The target is a DUF1732 domain-containing protein from a Euryarchaeota archaeon. Its site combines a strand available for backbone pairing with a neighboring helical surface rich in aromatic and aliphatic side chains.

Target sequence: MRGAVCGIGLMERKHMGVRQQVVEQEGENFIVGVDWDNQDFLALEVVYRTLRAQLIAEEIRSSGEDGIDVNSLKKHLTQAKTDLGLLQGLKGGARSAITTLEDLRNNLDLIEDKVKEQLSKAEDLL

The starting design is a 64-residue minibinder: PDYKRVKIGDRDYIAVPAELKVFNGIPIILIPFYKISEDTSEEEAEDIAKEAMERLKELIERLQ

Here is the predicted structure of the unmutated complex.
């Protein structure tokens, strides 16, 4: 069937407000989150390359060529989508851990300043 | 560039569609959505659409 147009909407990741960066509608339309500041376009690349591969495979099949292992293609594309979800979860966890470590370092700096302050106050009594 | 004001849920956006041809002229439509307020003027919307298109051109080059 001809006439359906596949589309990918792009939204700044922070504006999606959801846990998923990919929202699929009927397998032909997607909304993906992108992070322009950090140049993180992996979700878009996965969706775009998946959609492109599916469209090319369909064109080849409709032309009568049967050289494509459709099951393996589908398996790899599904695995890439799953792996994208896992990676993005791990990145979130890693970012939280880094923030925690930065907070600890800042607290240590504050404690060091308090030690120096007490030494100065003691010296001022002399 | 051409743009459309759209509402998705409770939020207003500017949609700036661009067509990308893949194998044998098969099209894929890329549509950046930029969040705006209801008070955004037409001049502001045009500036946002220009920025969106420039970013999209750069992104398409990266997808090659």
């Amino acid at each position: 069937m001809r006439g359906a147009v596949c589309g990918i909407g792009l939204m700044e990741r922070k504006h999606m407000g959801v846990r998923q960066q990919v929202v699929e509608q009927e397998g032909e339309n997607f909304i993906v989150g992108v992070d322009w500041d950090n140049q993180d376009f992996l979700a878009l690349e996965v969706v775009y390359r998946t959609l492109r591969a599916q469209l090319i495979a369909e064109e080849i099949r409709s032309s009568g060529e049967d050289g494509i292992d459709v099951n393996s293609l589908k398996k790899h594309l599904t695995q890439a989508k799953t792996d994208l979800g896992l990676l993005q979860g791990l990145k979130g966890g890693a970012r939280s851990a880094i923030t925690t470590l930065e907070d600890l370092r800042n607290n240590l700096d504050l404690i060091e300043d308090k030690v120096k302050e007490q030494l100065s106050k003691a010296e001022d009594l002399l | 560039p051409d743009y459309k004001r759209v509402k998705i849920g409770d939020r207003d956006y500017i949609a700036v569609p661009a067509e990308l041809k893949v194998f044998n002229g098969i099209p894929i439509i890329l549509i950046p959505f930029y969040k705006i307020s209801e008070d955004t003027s037409e001049e502001e919307a045009e500036d946002i659409a220009k920025e969106a298109m420039e970013r999209l051109k750069e992104l398409i080059e990266r997808l090659q």

All structures here are computer models, and the effects on binding are calculated from them rather than measured.

Initially, the binder's fourth strand pairs with target Cys6, Ile8 and Leu10, while the preceding loop and the binder's helix cover the helical surface. Substitutions always refer to the binder, and each trial is compared with the baseline, the best design so far.

Trial 1 makes L30I and I31T in the pairing strand, where Leu30 touches target Ile8 and Ile31 forms backbone hydrogen bonds with target Ile8 and Leu10. Predicted affinity rises, and both substitutions enter the baseline. Thr31 keeps those bonds, while Ile30 also reaches target Leu10. That extra packing may help, though neither change is tested alone.

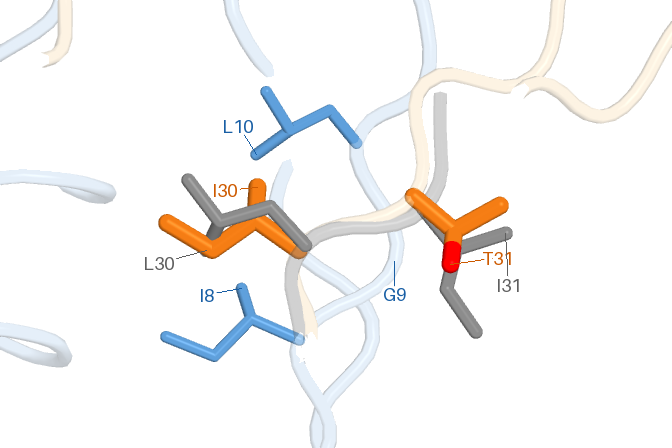
L30I and I31T beside target Ile8, Gly9 and Leu10, with old side chains gray, new ones orange and target residues blue. In every panel, a dashed line is a polar contact in that particular model; the text goes by what most predictions agree on, which may be fewer bonds.

Trial 2 combines R11G, I30T and L63M. Binder Arg11 hydrogen-bonds to the backbone of target His15, Ile30 touches target Ile8 and Leu10, and helix residue Leu63 meets target Leu44, Glu45 and Tyr48. The calculation strongly disfavors the set. No reliable binding arrangement emerges, so lost hydrophobic packing at position 30 and a strand loosened by glycine are only possibilities.

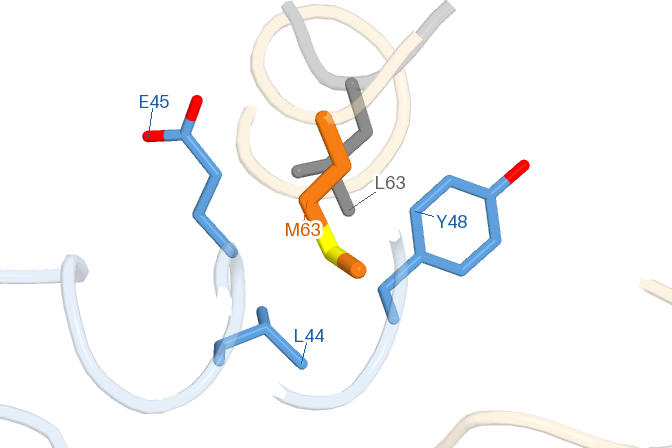
L63M, laid onto the earlier design's pose, with target Leu44, Glu45 and Tyr48.

Trial 3 introduces R11N, K21D and F33Y. Binder Arg11 bonds to target His15, loop residue Lys21 has no lasting contact, and Phe33 lies against target Gly9 and Met11 while pairing with Leu10. This variant is predicted to bind better and becomes the baseline. Tyr33 retains the target Gly9 and Leu10 contacts, but neither Asn11 nor Asp21 engages steadily. Binder Val22 gains a backbone hydrogen bond to target Arg52, and Ile28 trades target Ile8 and Leu55 for Cys6. These mixed shifts do not clearly explain the gain.

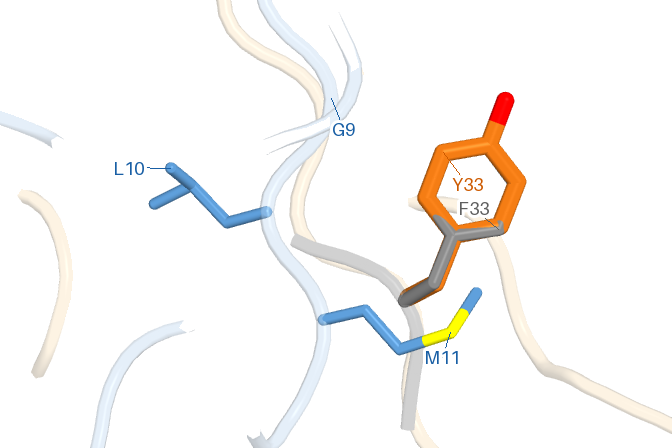
F33Y with target Gly9, Leu10 and Met11.

Trial 4 applies Y13L and K35T to strand residues that touch target Met11 and His15, respectively. Predicted affinity is essentially unchanged, so the baseline stays. Leu13 loses target Met11, but binder Tyr33 picks it up and Thr35 hydrogen-bonds to target His15, which may compensate.

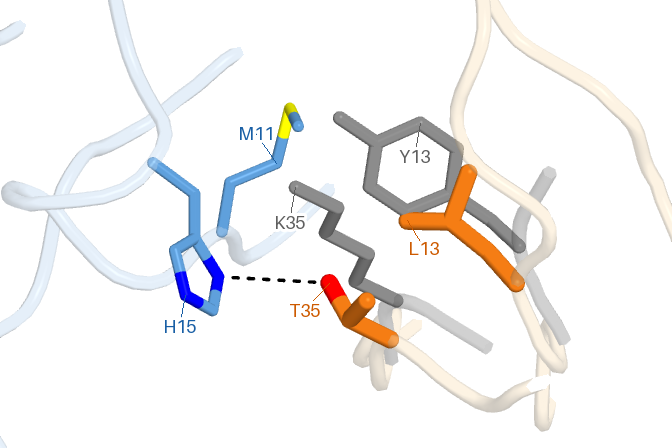
Y13L and K35T with target Met11 and His15.

Trial 5 pairs I26Y, at a loop residue touching target Leu55 and Glu59, with I30D, at a strand residue touching target Leu10. The pair is expected to reduce affinity greatly, and the binder cannot be placed with confidence. Burying a carboxylate among hydrophobic side chains is a plausible cause, although the bulky tyrosine could also interfere.

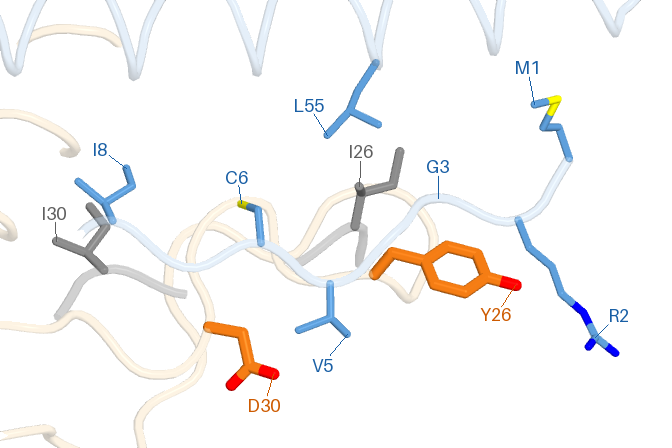
I26Y and I30D with target residues including Val5, Cys6, Ile8 and Leu55.

Trial 6 makes F23E, I28Q and R62N. Binder Phe23 covers target Ile56 and Glu59, Ile28 meets target Cys6 and Tyr48, and Arg62 leans on target Phe41. Predicted affinity falls sharply. Glu23 forms a salt bridge with target Arg52, but binder Val22 loses that arginine, Gln28 keeps only target Tyr48, and Asn62 disengages. The ion pair probably cannot repay the lost nonpolar packing.

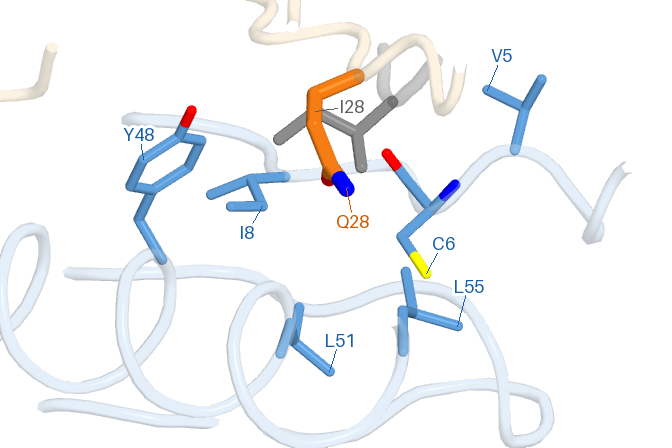
I28Q among target Val5, Cys6, Ile8, Tyr48, Leu51 and Leu55.

Trial 7 tests F23D and I29V. Phe23 again starts against target Ile56 and Glu59, while Ile29 touches target Val5 and pairs with Cys6 and Ile8. The variant is predicted to bind worse. Val29 keeps the pairing but loses target Val5. Asp23 forms a salt bridge with target Arg52, which binder Val22 again loses, suggesting that an acid is a poor exchange for the aromatic ring.

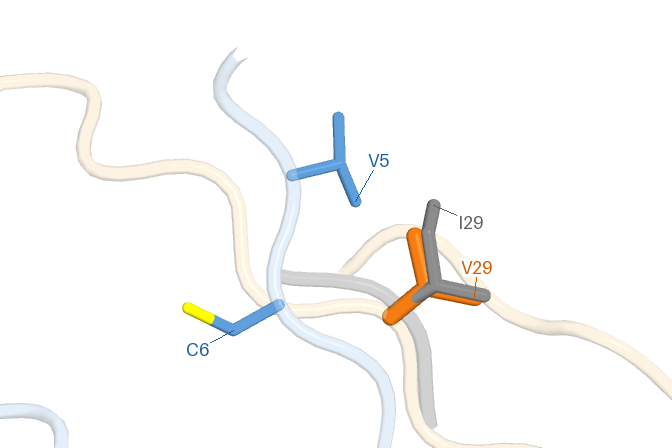
I29V beside target Val5 and Cys6.

Trial 8 changes strand neighbors with I28V and I29E. Ile28 contacts target Cys6 and Tyr48, and the Ile29 side chain touches target Val5. The calculation favors the pair, and both are carried forward. Val28 sits against target Cys6, Ile8 and Leu51, while Glu29 preserves the backbone pairing. In the binder loop, Val22 gains target Leu51 but loses its hydrogen bond to target Arg52, Phe23 gains target Leu55, and Asn24 hydrogen-bonds to target Glu59. The smaller valine may let strand and loop settle more snugly, though its effect is not isolated.

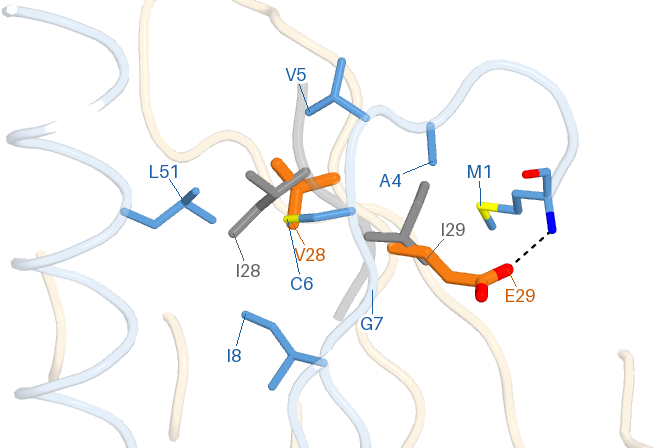
I28V and I29E with target residues including Val5, Cys6, Ile8 and Leu51.

Trial 9 brings F23L, P27K and Y33L. Phe23 covers target Leu55, Ile56 and Glu59, loop residue Pro27 rests on target Gly3 and Ala4, and Tyr33 lies over target Gly9. Predicted affinity falls. Lys27 and Leu33 keep their predecessors' contacts, but Leu23 loses target Leu55, and binder Val22 loses target Tyr48, Leu51 and Leu55. A less well seated loop is the likely cost.

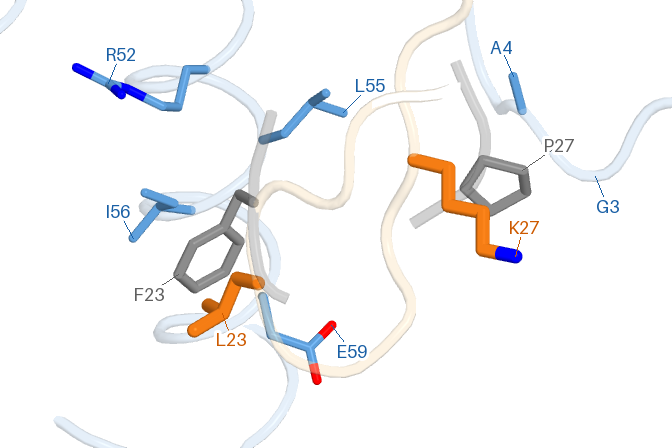
P27K and F23L with target Gly3, Ala4, Arg52, Leu55, Ile56 and Glu59.

Trial 10 consists of Y13F, N24G and E29F. Tyr13 touches target Met11, Asn24 bonds to target Glu59, and Glu29 pairs with target Cys6 and Ile8. The result is predicted to bind much worse. Phe13 adds target His15 and Phe29 adds target Val5, yet Gly24 loses the hydrogen bond and binder Val22 leaves target Leu51 and Leu55. Glycine may make the loop too flexible.

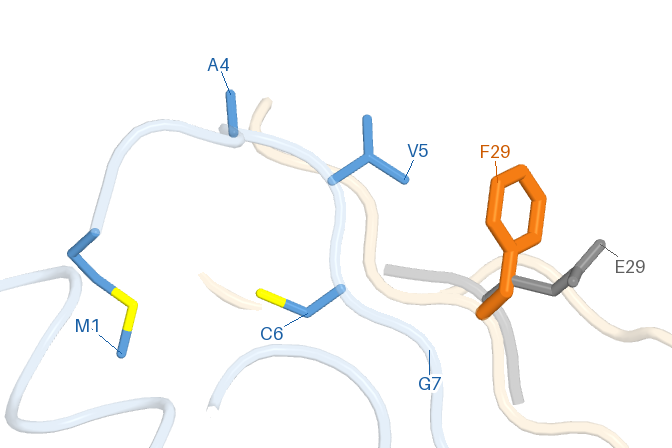
E29F near target Met1, Ala4, Val5, Cys6 and Gly7.

Trial 11 makes A18L, P32V and L59I. On the binder strands, Ala18 has no steady contact and Pro32 grazes target Leu10. On the helix, Leu59 fits against target Trp36, Phe41 and Leu44. This combination is strongly disfavored by the calculation. Val32 engages target Leu10, but Ile59 loses target Leu44 and binder Arg62 loses target Phe41. Isoleucine's branching near the backbone may suit this helical position poorly, and the other changes could disturb the fold.

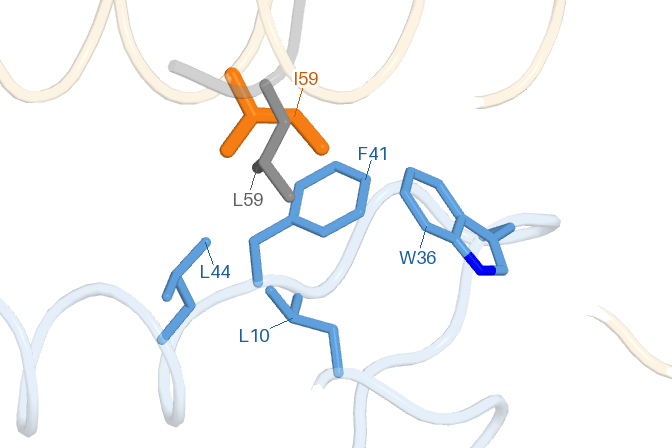
L59I with target Leu10, Trp36, Phe41 and Leu44.

Trial 12 applies Y13N and R62K to residues touching target Met11 and Phe41, respectively. The calculation finds little difference, and the baseline is retained. Asn13 disengages and Lys62 only brushes target Gln39, while binder Tyr33 gains target Met11 and Ile30 gains target Leu44. Binder Asn24 also loses its bond to target Glu59, so that bond appears dispensable.

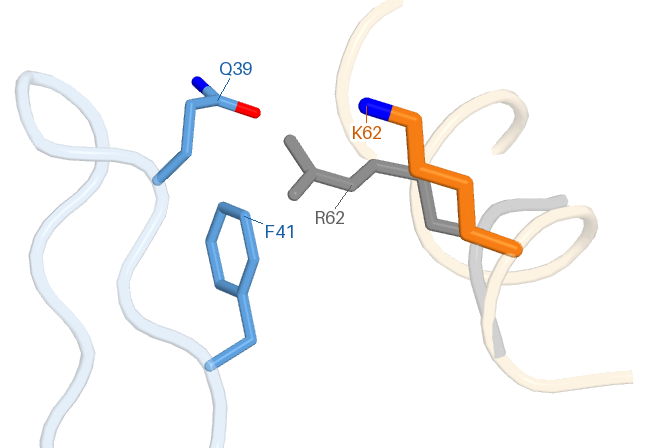
R62K beside target Gln39 and Phe41.

Trial 13 combines P27K, E29Y and R55Y. Pro27 touches target Gly3 and Ala4, Glu29 supplies backbone pairing, and helix residue Arg55 lies against target Trp36. Together they are expected to reduce affinity. Tyr29 adds target Ala4 and Tyr55 adds target Phe41, but Lys27 approaches target Arg2, and binder Val22 and Val28 both lose target Leu51. Charge repulsion and looser central packing may outweigh the additions.

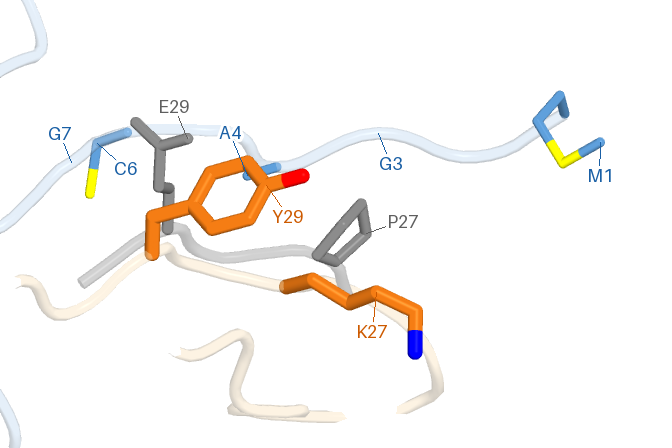
P27K and E29Y with target Met1, Gly3, Ala4, Cys6 and Gly7.

Trial 14 tests P27K, V28I and R55M. Pro27 starts on target Gly3 and Ala4, Val28 on target Cys6, Ile8 and Leu51, and Arg55 on target Trp36. The calculation disfavors the variant. Met55 keeps its contact, Lys27 retains only backbone bonding to target Val5, and Ile28 exchanges target Ile8 and Leu51 for Tyr48. Binder Val22 also loses target Leu51. This partly reverses the rearrangement in trial 8, consistent with valine fitting position 28 better.

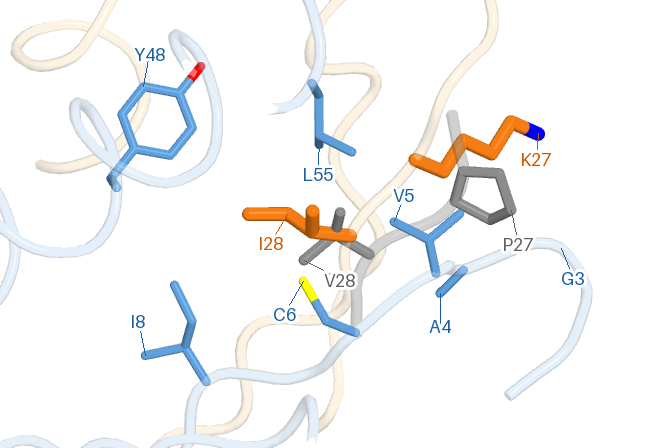
V28I and P27K with target residues including Gly3, Ala4, Cys6, Ile8 and Tyr48.

Trial 15 introduces E19W, L56Y and L59W. Strand residue Glu19 has no persistent contact, helix residue Leu56 skims target Leu10 and Trp36, and Leu59 meets target Trp36, Phe41 and Leu44. Predicted affinity drops steeply. Trp19 stays unengaged, Tyr56 contacts target Leu10, Val34 and Trp36, and Trp59 keeps leucine's partners. However, binder Val22 loses target Tyr48 and Leu51, so the added bulk may lever the loop away.

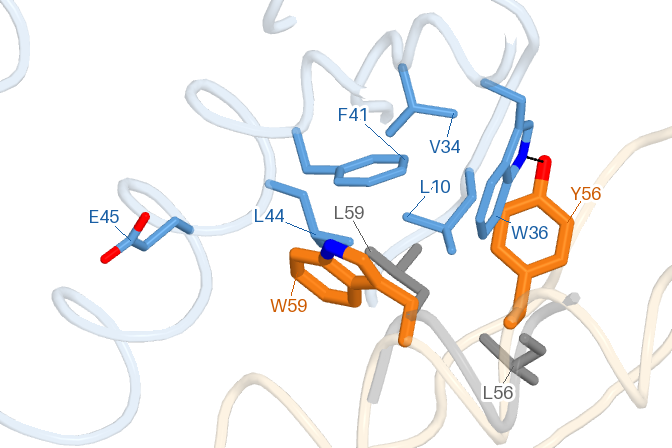
L59W and L56Y with target Leu10, Val34, Trp36, Phe41, Leu44 and Glu45.

Trial 16 pairs V28S with R55V, replacing the valine against target Cys6, Ile8 and Leu51 and the arginine against target Trp36. Much worse binding is predicted. Val55 keeps its partner, but Ser28 merely grazes target Cys6, and binder Val22 loses target Leu51, Arg52 and Leu55. Serine is probably too small and polar for this hydrophobic spot.

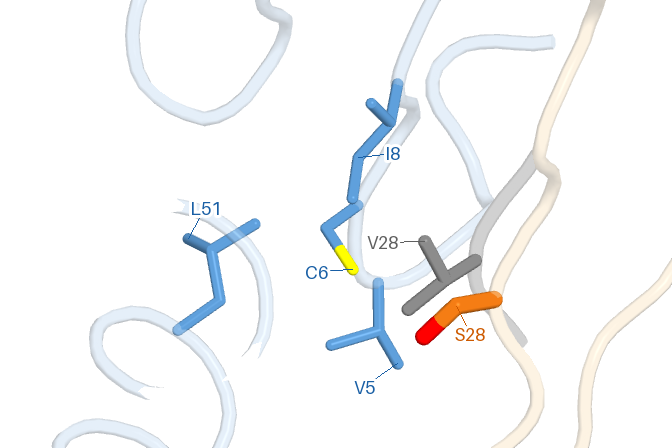
V28S with target Val5, Cys6, Ile8 and Leu51.

Trial 17 makes E19K, P27R and L56M. Glu19 is unengaged, Pro27 touches target Gly3 and Ala4 and pairs with Val5, and Leu56 lightly contacts target Leu10 and Trp36. These substitutions are expected to reduce affinity substantially. Contacts at positions 19 and 56 are unchanged, but Arg27 loses the backbone bond, and binder Val22 leaves target Tyr48, Leu51 and Leu55. Proline's rigidity may help hold the loop where it joins the strand.

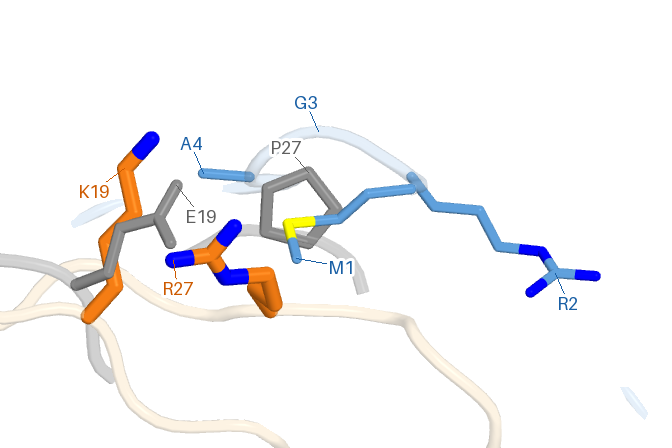
P27R and E19K with target Met1, Arg2, Gly3 and Ala4.

The best design overall comes from trial 8. It carries R11N, K21D, I28V, I29E, L30I, I31T and F33Y, has a confidently modelled interface, and is predicted to bind far better than the start.

Final sequence: PDYKRVKIGDNDYIAVPAELDVFNGIPVEITPYYKISEDTSEEEAEDIAKEAMERLKELIERLQ

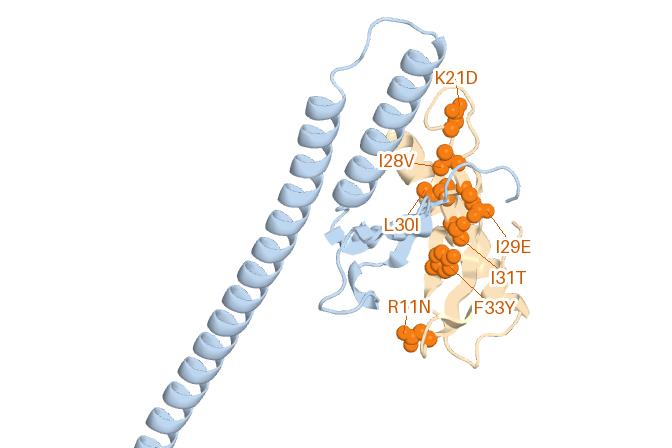
The final complex, with the target pale blue, the binder pale orange and side chains that differ from the start as orange spheres.

For this target, the predictions favor backbone pairing from binder positions 27, 29, 31 and 33 to target Val5, Cys6, Ile8 and Leu10. Polar side chains are acceptable at 29 and 31, whereas 28 and 30 suit aliphatic ones, with valine and isoleucine the best seen. In the binder loop, they favor Val22 against target Tyr48, Leu51 and Leu55, an aromatic Phe23 over target Leu55 and Ile56, and proline at 27. On the binder helix, they favor leucines at 59 and 63, covering target Trp36, Phe41, Leu44 and Tyr48. Binder positions 13, 35 and 62 look more tolerant.

Because the substitutions come in groups, these preferences remain inferences. The predictions argue against acids at 23, glycine at 24, positive charge at 27, polar residues at 28 or 30, and large aromatics at 56 and 59, and generally against adding contacts at the expense of the packing around binder Val22.